User: The target is the DUF5017 domain-containing protein from Chitinophaga, possibly just one domain of it: MKTVLIILSILTMTVSCKKEPKLDTPDFNLTASSVTFEAGKEGQFDFEGTAGIISFYSGETGFEYAPPGTAGSVNKSVTVKGYSDARPTKFTYTYAAKGTYKAFFVAKNVNIYAGKEVVRAITVTVTD

The starting antibody Fv, numbered sequentially along each chain, is: VH: EVQLVESGGVLVKPGGSLKLSCAASGFTFRDHEMSWVRQTPEKRLEWVATIINDGSDKYYTDDVKGRFTVSRDNARNNLFLQMSHLRSEDTGIYYCSRINPIASFDFWGRGTTLTVSS VL: DIQMTQSPTSLSVSVGETVTITCRISENVRFLLAWYQQKEGKSPQLLVYAEDFLADGVPSRFSGSGSGTQYSLKINSLQSEDFGNYYCQHYKNGRFTFGGGTKVEIK

Folding the sequences together gives this model.
């Protein structure tokens, strides 16, 4: 029973007489559209659903999200979830300075045939 | 600990044949697609061949089709590259590499050096 | 065939500087783009996969970005252990292609 659900990882390169596996858009959502954190203290984001890989862009200088196809400076992401069976329900992050940030979670489902992504924005208000 | 240890690289004359081996340990070998990647003396990386988990499908860069055959022994955790009709441009370090499910080489062996020279 | 052009070919930089390496690709390749580091005398190691996701154990000073036909690898505040060769890599239709490499040297 349990083994049947895990077997999927072995099929990715077999193409000759078979249809490519369908790849679903990530079912990944944040539970809120805004949050308020204290500067220098750990804040928490809460999730519903999951994705194959998930990255976070805090909206701080150097950590700003740029949509696909946008030319410009390279910005850093923070790892939320790598390729694994994990299903995290939360992510914690500490903002150093007060302000208002537009943060983004980028959730991707990827295999050797295709990729699908969703981008979830959240407004973060950081207080003293 | 994942380990990939290549062997069999030597000096060979043009037109010669050689079989490279890679011993794998520290992971369930039969669950992973495996590749050979070579590095030229100029430090360029070139993918050579890939074999899927059960060995039923194999993929090759164009330069080596008809000359190289990749194979695996899942009972003994070995990957192989049988090479024939070797050319000077086949000279390089041959790496055994593991592929993750999204087509990236997540572990590399130490490499074995093949020199094809008269 | 997909052409991949990596630039610059080499860099001479000091510890603490920020480095950006660029990979241009002749086709839109979305998702299956990776970056590798090769230190002198060592095998390549995966740094970034799926365009912008850091591999396990890679320091946060590394970042990947871009999509489609242009991708970049950034090293913030370069450390002495970061010098070596860097390669981008794409996968499509059973084939892997590497960029030509960038040698990062300590000034």
């Amino acid at each position: 029973m349990k083994t049947v659900l895990i077997i999927l990882s072995i099929l990715t390169m077999t193409v000759s007489c078979k249809k490519e596996p369908k790849l679903d858009t990530p079912d990944f959502n944040l539970t809120a559209s805004s949050v308020t954190f204290e500067a220098g203290k750990e804040g928490q984001f809460d999730f519903e659903g999951t994705a194959g890989i998930i990255s976070f862009y805090s909206g701080e200088t150097g950590f700003e999200y740029a949509p696909p196809g946008t030319a410009g400076s390279v910005n850093k992401s923070v790892t939320v979830k790598g390729y694994s069976d994990a299903r995290p329900t939360k992510f914690t992050y500490t903002y150093a300075a007060k302000g208002t940030y537009k943060a983004f979670f980028v959730a991707k489902n990827v295999n050797i045939y295709a990729g699908k992504e969703v981008v979830r924005a959240i407004t973060v208000t950081v207080t003293d | 600990e994942v380990q990939l240890v290549e062997s069999g690289g030597v000096l060979v004359k043009p037109g010669g044949s050689l079989k490279l081996s890679c011993a794998a340990s520290g992971f369930t070998f039969r669950d992973h697609e495996m590749s050979w990647v070579r590095q030229t003396p100029e430090k360029r990386l070139e993918w050579v061949a890939t074999i899927i988990n059960d060995g039923s499908d194999k993929y090759y860069t164009d330069d080596v089709k008809g000359r190289f055959t990749v194979s695996r022994d899942n009972a003994r955790n070995n990957l192989f590259l049988q090479m024939s009709h070797l050319r000077s441009e086949d000279t390089g370090i041959y790496y055994c590499s593991r592929i993750n499910p999204i087509a990236s080489f997540d572990f590399w062996g130490r490499g074995t050096t093949l020199t094809v020279s008269s | 065939d997909i052409q991949m052009t990596q630039s610059p070919t080499s860099l001479s930089v000091s510890v603490g500087e920020t480095v950006t390496i660029t990979c241009r690709i002749s086709e839109n390749v979305r998702f299956l783009l990776a970056w590798y580091q090769q230190k002198e005398g060592k095998s390549p190691q995966l740094l970034v996969y799926a365009e912008d996701f850091l591999a396990d154990g890679v320091p946060s000073r590394f970042s990947g970005s871009g999509s489609g036909t242009q991708y970049s690898l950034k090293i913030n505040s370069l450390q002495s252990e970061d010098f070596g060769n860097y390669y981008c890599q794409h996968y499509k239709n059973g084939r892997f292609t590497f960029g030509g490499g960038t040698k990062v040297e300590i000034k």

Advisor: All structures and binding changes here are computed predictions, unconfirmed by measurement.

User: Heavy Glu33, in CDR-H1, has no steady target contact. What does E33F do?

Advisor: Predicted binding is about the same, so the parent stays. The ring packs on target Ile112, but light Lys74 loses a hydrogen bond to target Val74, perhaps offsetting the gain.

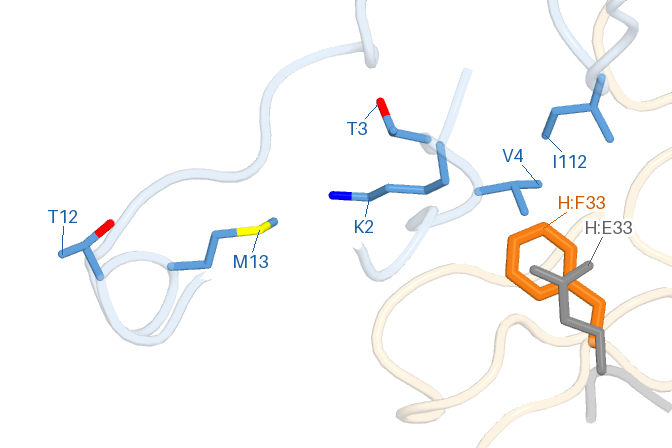
Heavy E33F near target Ile112, with the old side chain gray, the new one orange and target residues blue. Only one of the repeated predictions is pictured each time, with dashes for its possible hydrogen bonds; the discussion ignores those that don't recur across predictions.

User: Light Phe31, in CDR-L1, rests on target Lys108, Val110 and Gly115 through Glu117. What about F31E?

Advisor: The modelled interaction gets weaker. Glutamate forms a salt bridge with target Lys108 but sits near the like-charged Glu117, and the pose shifts. The bridge probably cannot replace the ring's broad packing.

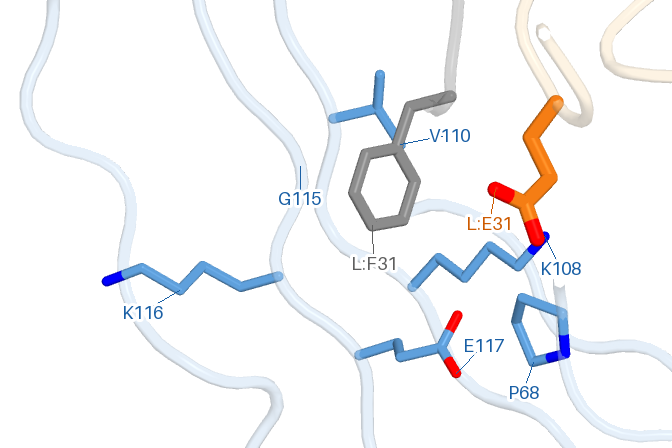
Light F31E with target Lys108, Val110 and Glu117.

User: And light F31V+A50L? Besides that ring, it changes Ala50 in CDR-L2, which makes a backbone hydrogen bond with target Lys108.

Advisor: This variant is far less likely to bind, by the model, and has no reliable placement. Lost ring packing or crowding by leucine could be responsible.

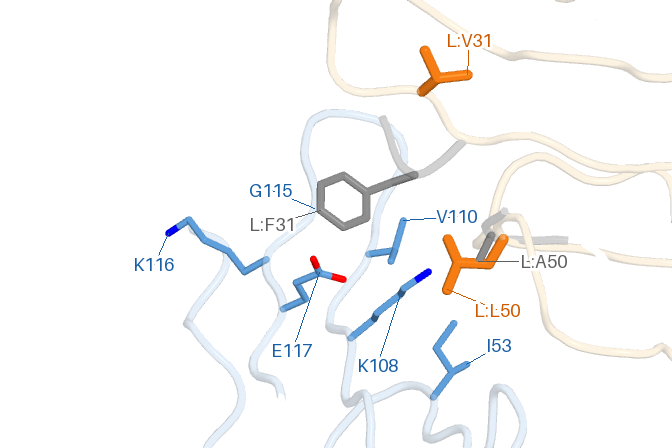
Light F31V+A50L laid onto the parent's pose, near target Ile53, Lys108 and Val110.

User: What if light A50D alone replaces that alanine beside target Lys108?

Advisor: It is predicted to bind far worse, with no dependable pose. Despite the nearby positive charge, the site may lack room for aspartate, which also adds an acid beside light Glu51 and Asp52.

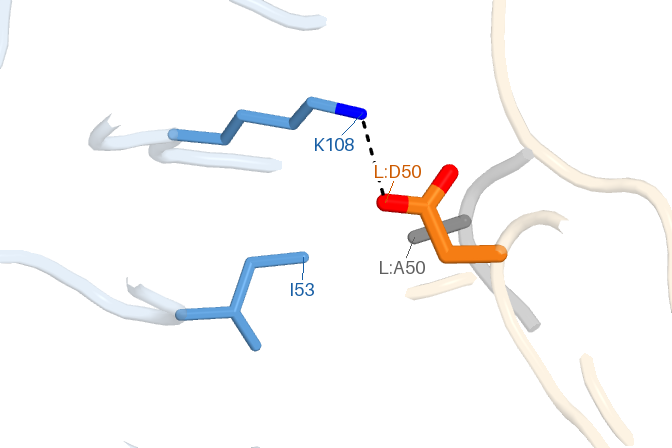
Light A50D with target Ile53 and Lys108.

User: Light framework Tyr49 touches target Ile53, while light Phe53 in CDR-L2 covers target Ile53, Ile54, Thr79, Lys81 and Gly82. How does Y49K+F53W fare?

Advisor: It underperforms badly in silico, and the model cannot settle on a complex. A charge against isoleucine or an oversized ring might disrupt the packing, but their effects cannot be separated.

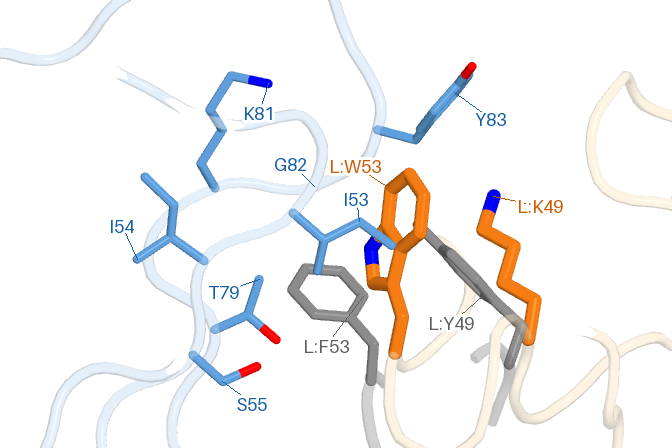
Light Y49K+F53W with target Ile53, Ile54 and Tyr83.

User: Back at heavy Glu33, with no steady partner, what does E33D do?

Advisor: The modelled interaction is essentially unchanged, and the parent stays. In a shifted pose, aspartate touches target Thr14 and hydrogen-bonds to the Val15 backbone. Losses elsewhere, including light Leu32's packing on target Val110, may cancel this.

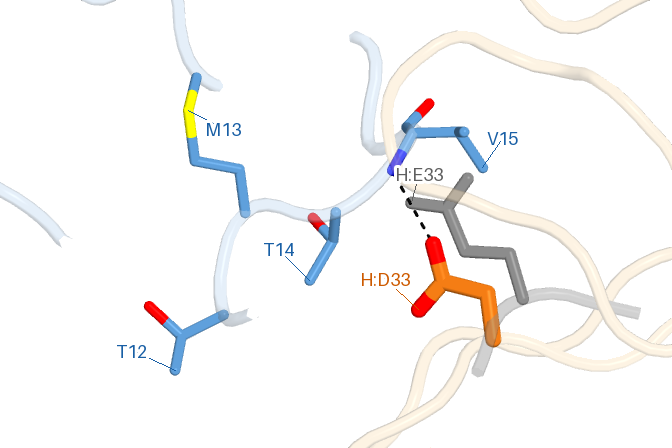
Heavy E33D with target Thr14 and Val15.

User: Light Glu51, in CDR-L2, forms a salt bridge with target Lys108. What happens with E51G?

Advisor: Predicted binding gets worse. Glycine holds no steady contact, the pose moves, and light Arg30 loses its bridge to target Glu117. The glutamate probably helps hold neighbouring loops in position.

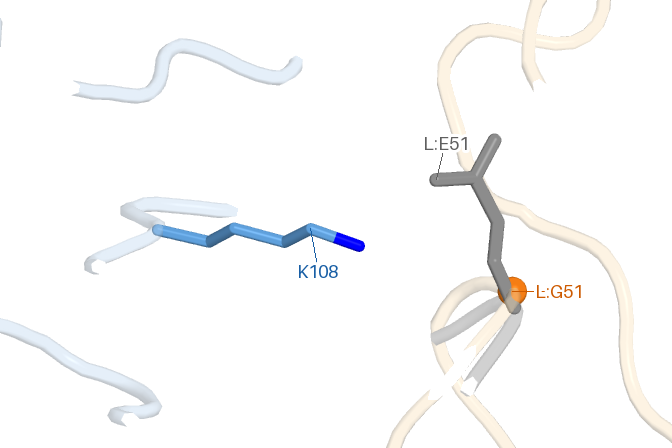
Light E51G with target Lys108.

User: Heavy Ile52, in CDR-H2, has no steady contact, and heavy Ala103, in CDR-H3, grazes target Ile112. What about I52M+A103E?

Advisor: The variant is much less likely to bind, by the model, and its placement is uncertain. A larger, charged residue beside the target's isoleucine is a plausible cause, though methionine may contribute.

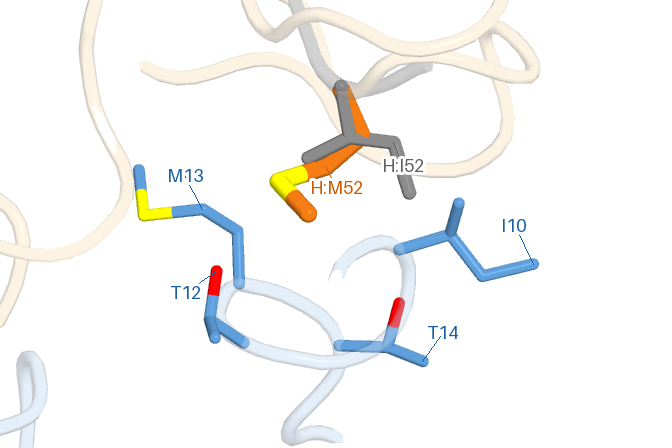
Heavy I52M, with the variant laid onto the parent's pose, near target Thr12, Met13 and Thr14.

User: Light Arg30, in CDR-L1, touches target Pro68 and pairs with Glu117, close to the like-charged Lys108. What about light R30Y+A50D, which also changes the alanine bonded to that lysine?

Advisor: The modelled interaction gets far weaker, with no trustworthy pose. A50D does this alone, so the pair reveals little about tyrosine.

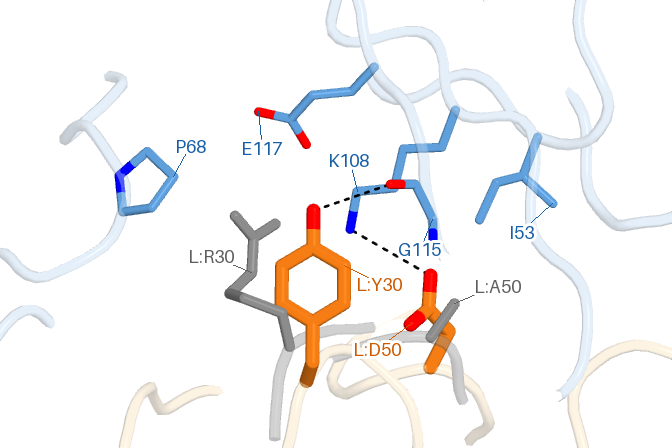
Light R30Y+A50D with target Pro68, Lys108 and Glu117.

User: Light Tyr91, in CDR-L3, packs on target Ile112. What does Y91I do?

Advisor: It is predicted to bind better and becomes the parent. Isoleucine keeps that contact while the pose shifts: heavy Tyr59 now packs on and hydrogen-bonds to target Tyr113, and heavy Ala103 settles against target Ile112. The smaller side chain may let this target loop approach the heavy chain.

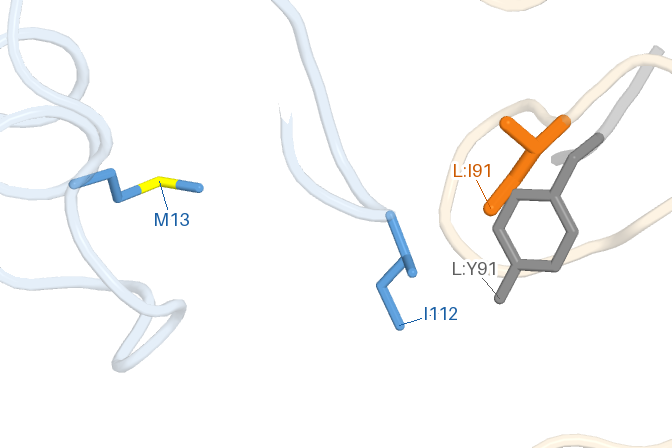
Light Y91I with target Met13 and Ile112.

User: In this parent, heavy Glu33 still lacks a steady partner, and light Asp52 in CDR-L2 hydrogen-bonds to target Ser77. How does heavy E33H + light D52E fare?

Advisor: It outperforms the parent in silico, and both mutations carry forward. Histidine packs on target Ile112, while the longer glutamate hydrogen-bonds to target Tyr57 as well as Ser77. Either could help, although phenylalanine earlier reached Ile112 without a net gain.

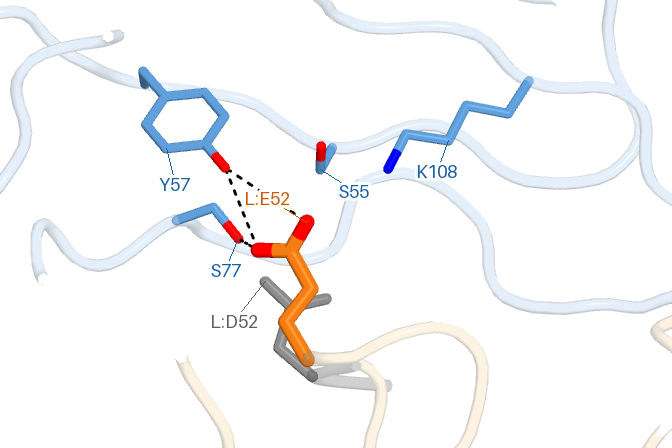
Light D52E with target Tyr57, Ser77 and Lys108.

User: Heavy Ile102, in CDR-H3, lies against target Ile53, Tyr83 and Val110, and light Asn93, in CDR-L3, brushes target Glu20, Ile112 and Tyr113. What about heavy I102V + light N93G?

Advisor: The modelled interaction gets stronger, making this the parent. Valine keeps target Ile53 and Tyr83, and glycine has no steady contact. Light Ala50 regains its backbone bond to target Lys108, and light Tyr49 packs on target Ile53 again, though other contacts go. Trimming may ease the fit, but neither mutation can be credited alone.

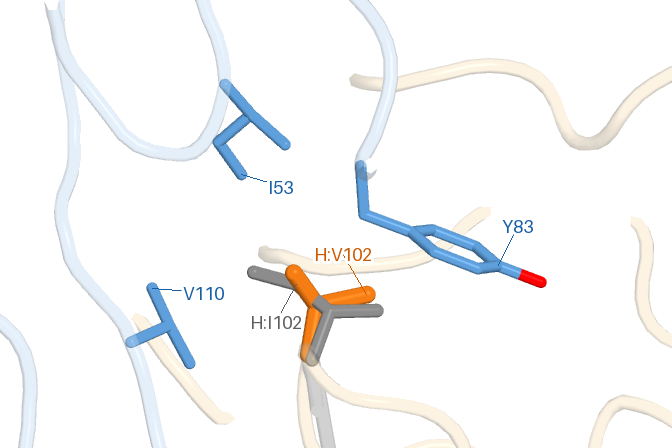
Heavy I102V with target Ile53, Tyr83 and Val110.

User: Heavy Val102 touches target Ile53 and Tyr83, and light Phe53 now covers target Ile53 through Ser55, plus Lys108. What does heavy V102I + light F53N do?

Advisor: It is less likely to bind, by the model. Isoleucine keeps valine's partners. Asparagine hydrogen-bonds to target Ser55 and Lys108 but packs only on Ile53, and light Glu51 loses its salt bridge. The missing ring is a likely cause, though the reversal may also matter.

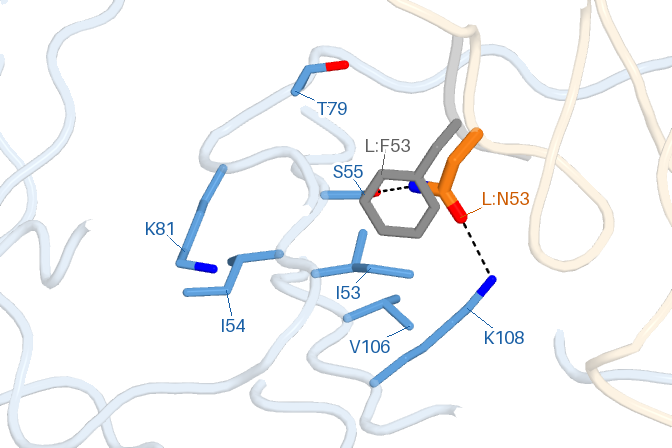
Light F53N with target Ile53, Ile54, Ser55 and Lys108.

User: Light Arg30 still touches target Pro68 and bridges to Glu117, near Lys108. What about R30G?

Advisor: This underperforms the parent in silico. Glycine makes no steady contact, suggesting that arginine's packing and salt bridge outweigh any repulsion from the target's lysine.

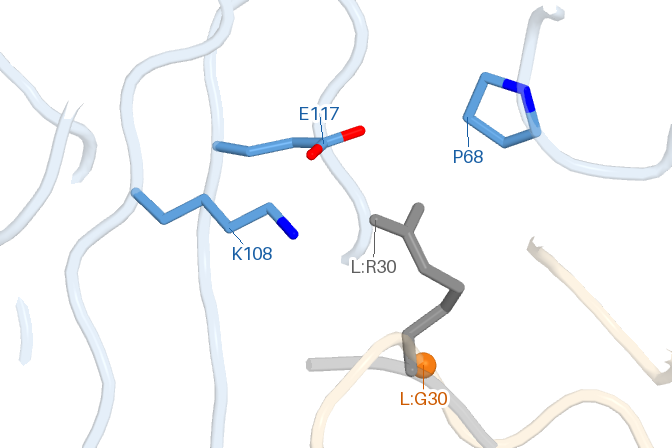
Light R30G with target Pro68, Lys108 and Glu117.

User: Heavy Ala103 now packs on target Asn111 and Ile112. What happens with A103K?

Advisor: It is predicted to bind far worse. Lysine touches the same residues, but light Tyr49, Ala50 and Phe53 all lose contacts. Together with the earlier glutamate variant, this suggests a tight site unsuited to long, charged side chains.

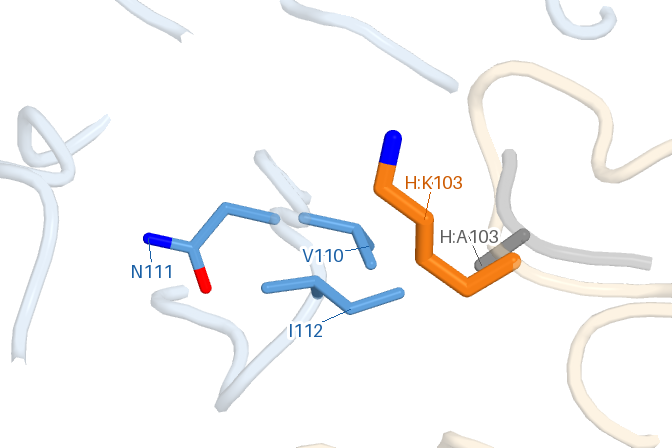
Heavy A103K with target Val110, Asn111 and Ile112.

User: And light R30Y alone, replacing the arginine that meets target Pro68 and Glu117?

Advisor: The modelled interaction gets weaker. Tyrosine only skims target Ala114 and Gly115. As with glycine, losing the salt bridge and proline contact probably explains the decline.

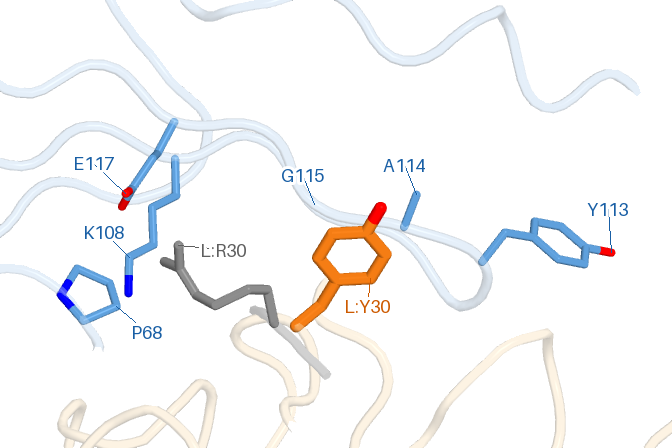
Light R30Y with target Pro68, Ala114, Gly115 and Glu117.

User: Which design is best overall?

Advisor: The one carrying heavy E33H+I102V and light D52E+Y91I+N93G. It is predicted to bind far better than the start, with a confidently modelled interface: VH: EVQLVESGGVLVKPGGSLKLSCAASGFTFRDHHMSWVRQTPEKRLEWVATIINDGSDKYYTDDVKGRFTVSRDNARNNLFLQMSHLRSEDTGIYYCSRINPVASFDFWGRGTTLTVSS VL: DIQMTQSPTSLSVSVGETVTITCRISENVRFLLAWYQQKEGKSPQLLVYAEEFLADGVPSRFSGSGSGTQYSLKINSLQSEDFGNYYCQHIKGGRFTFGGGTKVEIK

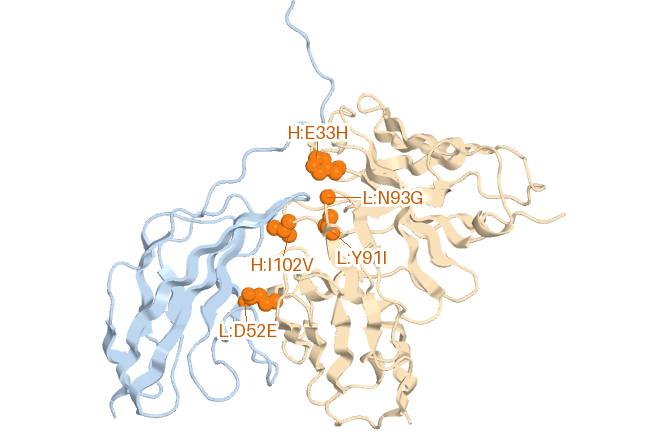
The whole final complex, with the target pale blue, the binder pale orange and side chains that differ from the start as orange spheres.

User: What does this target want from a binder?

Advisor: The predictions favor surrounding target Lys108 with acids at light 51 and 52, aromatic rings at light 31 and 53, and a small alanine at light 50 making a backbone hydrogen bond. Light Arg30 supplies the positive partner for target Glu117. Target Ile53 and Tyr83 suit nonpolar packing from light Tyr49 and heavy Val102.

Around target Ile112 and Tyr113, they favor compact side chains, with isoleucine at light 91 and alanine at heavy 103, plus a hydrogen bond from heavy Tyr59. Heavy His33 and Val102 and light Glu52 and Gly93 are supported only as parts of paired mutations.

The predictions argue against bulk or charge at light 50 and heavy 103, removing the salt bridges at light 30 and 51, and trading the rings at light 31 and 53 for polar contacts.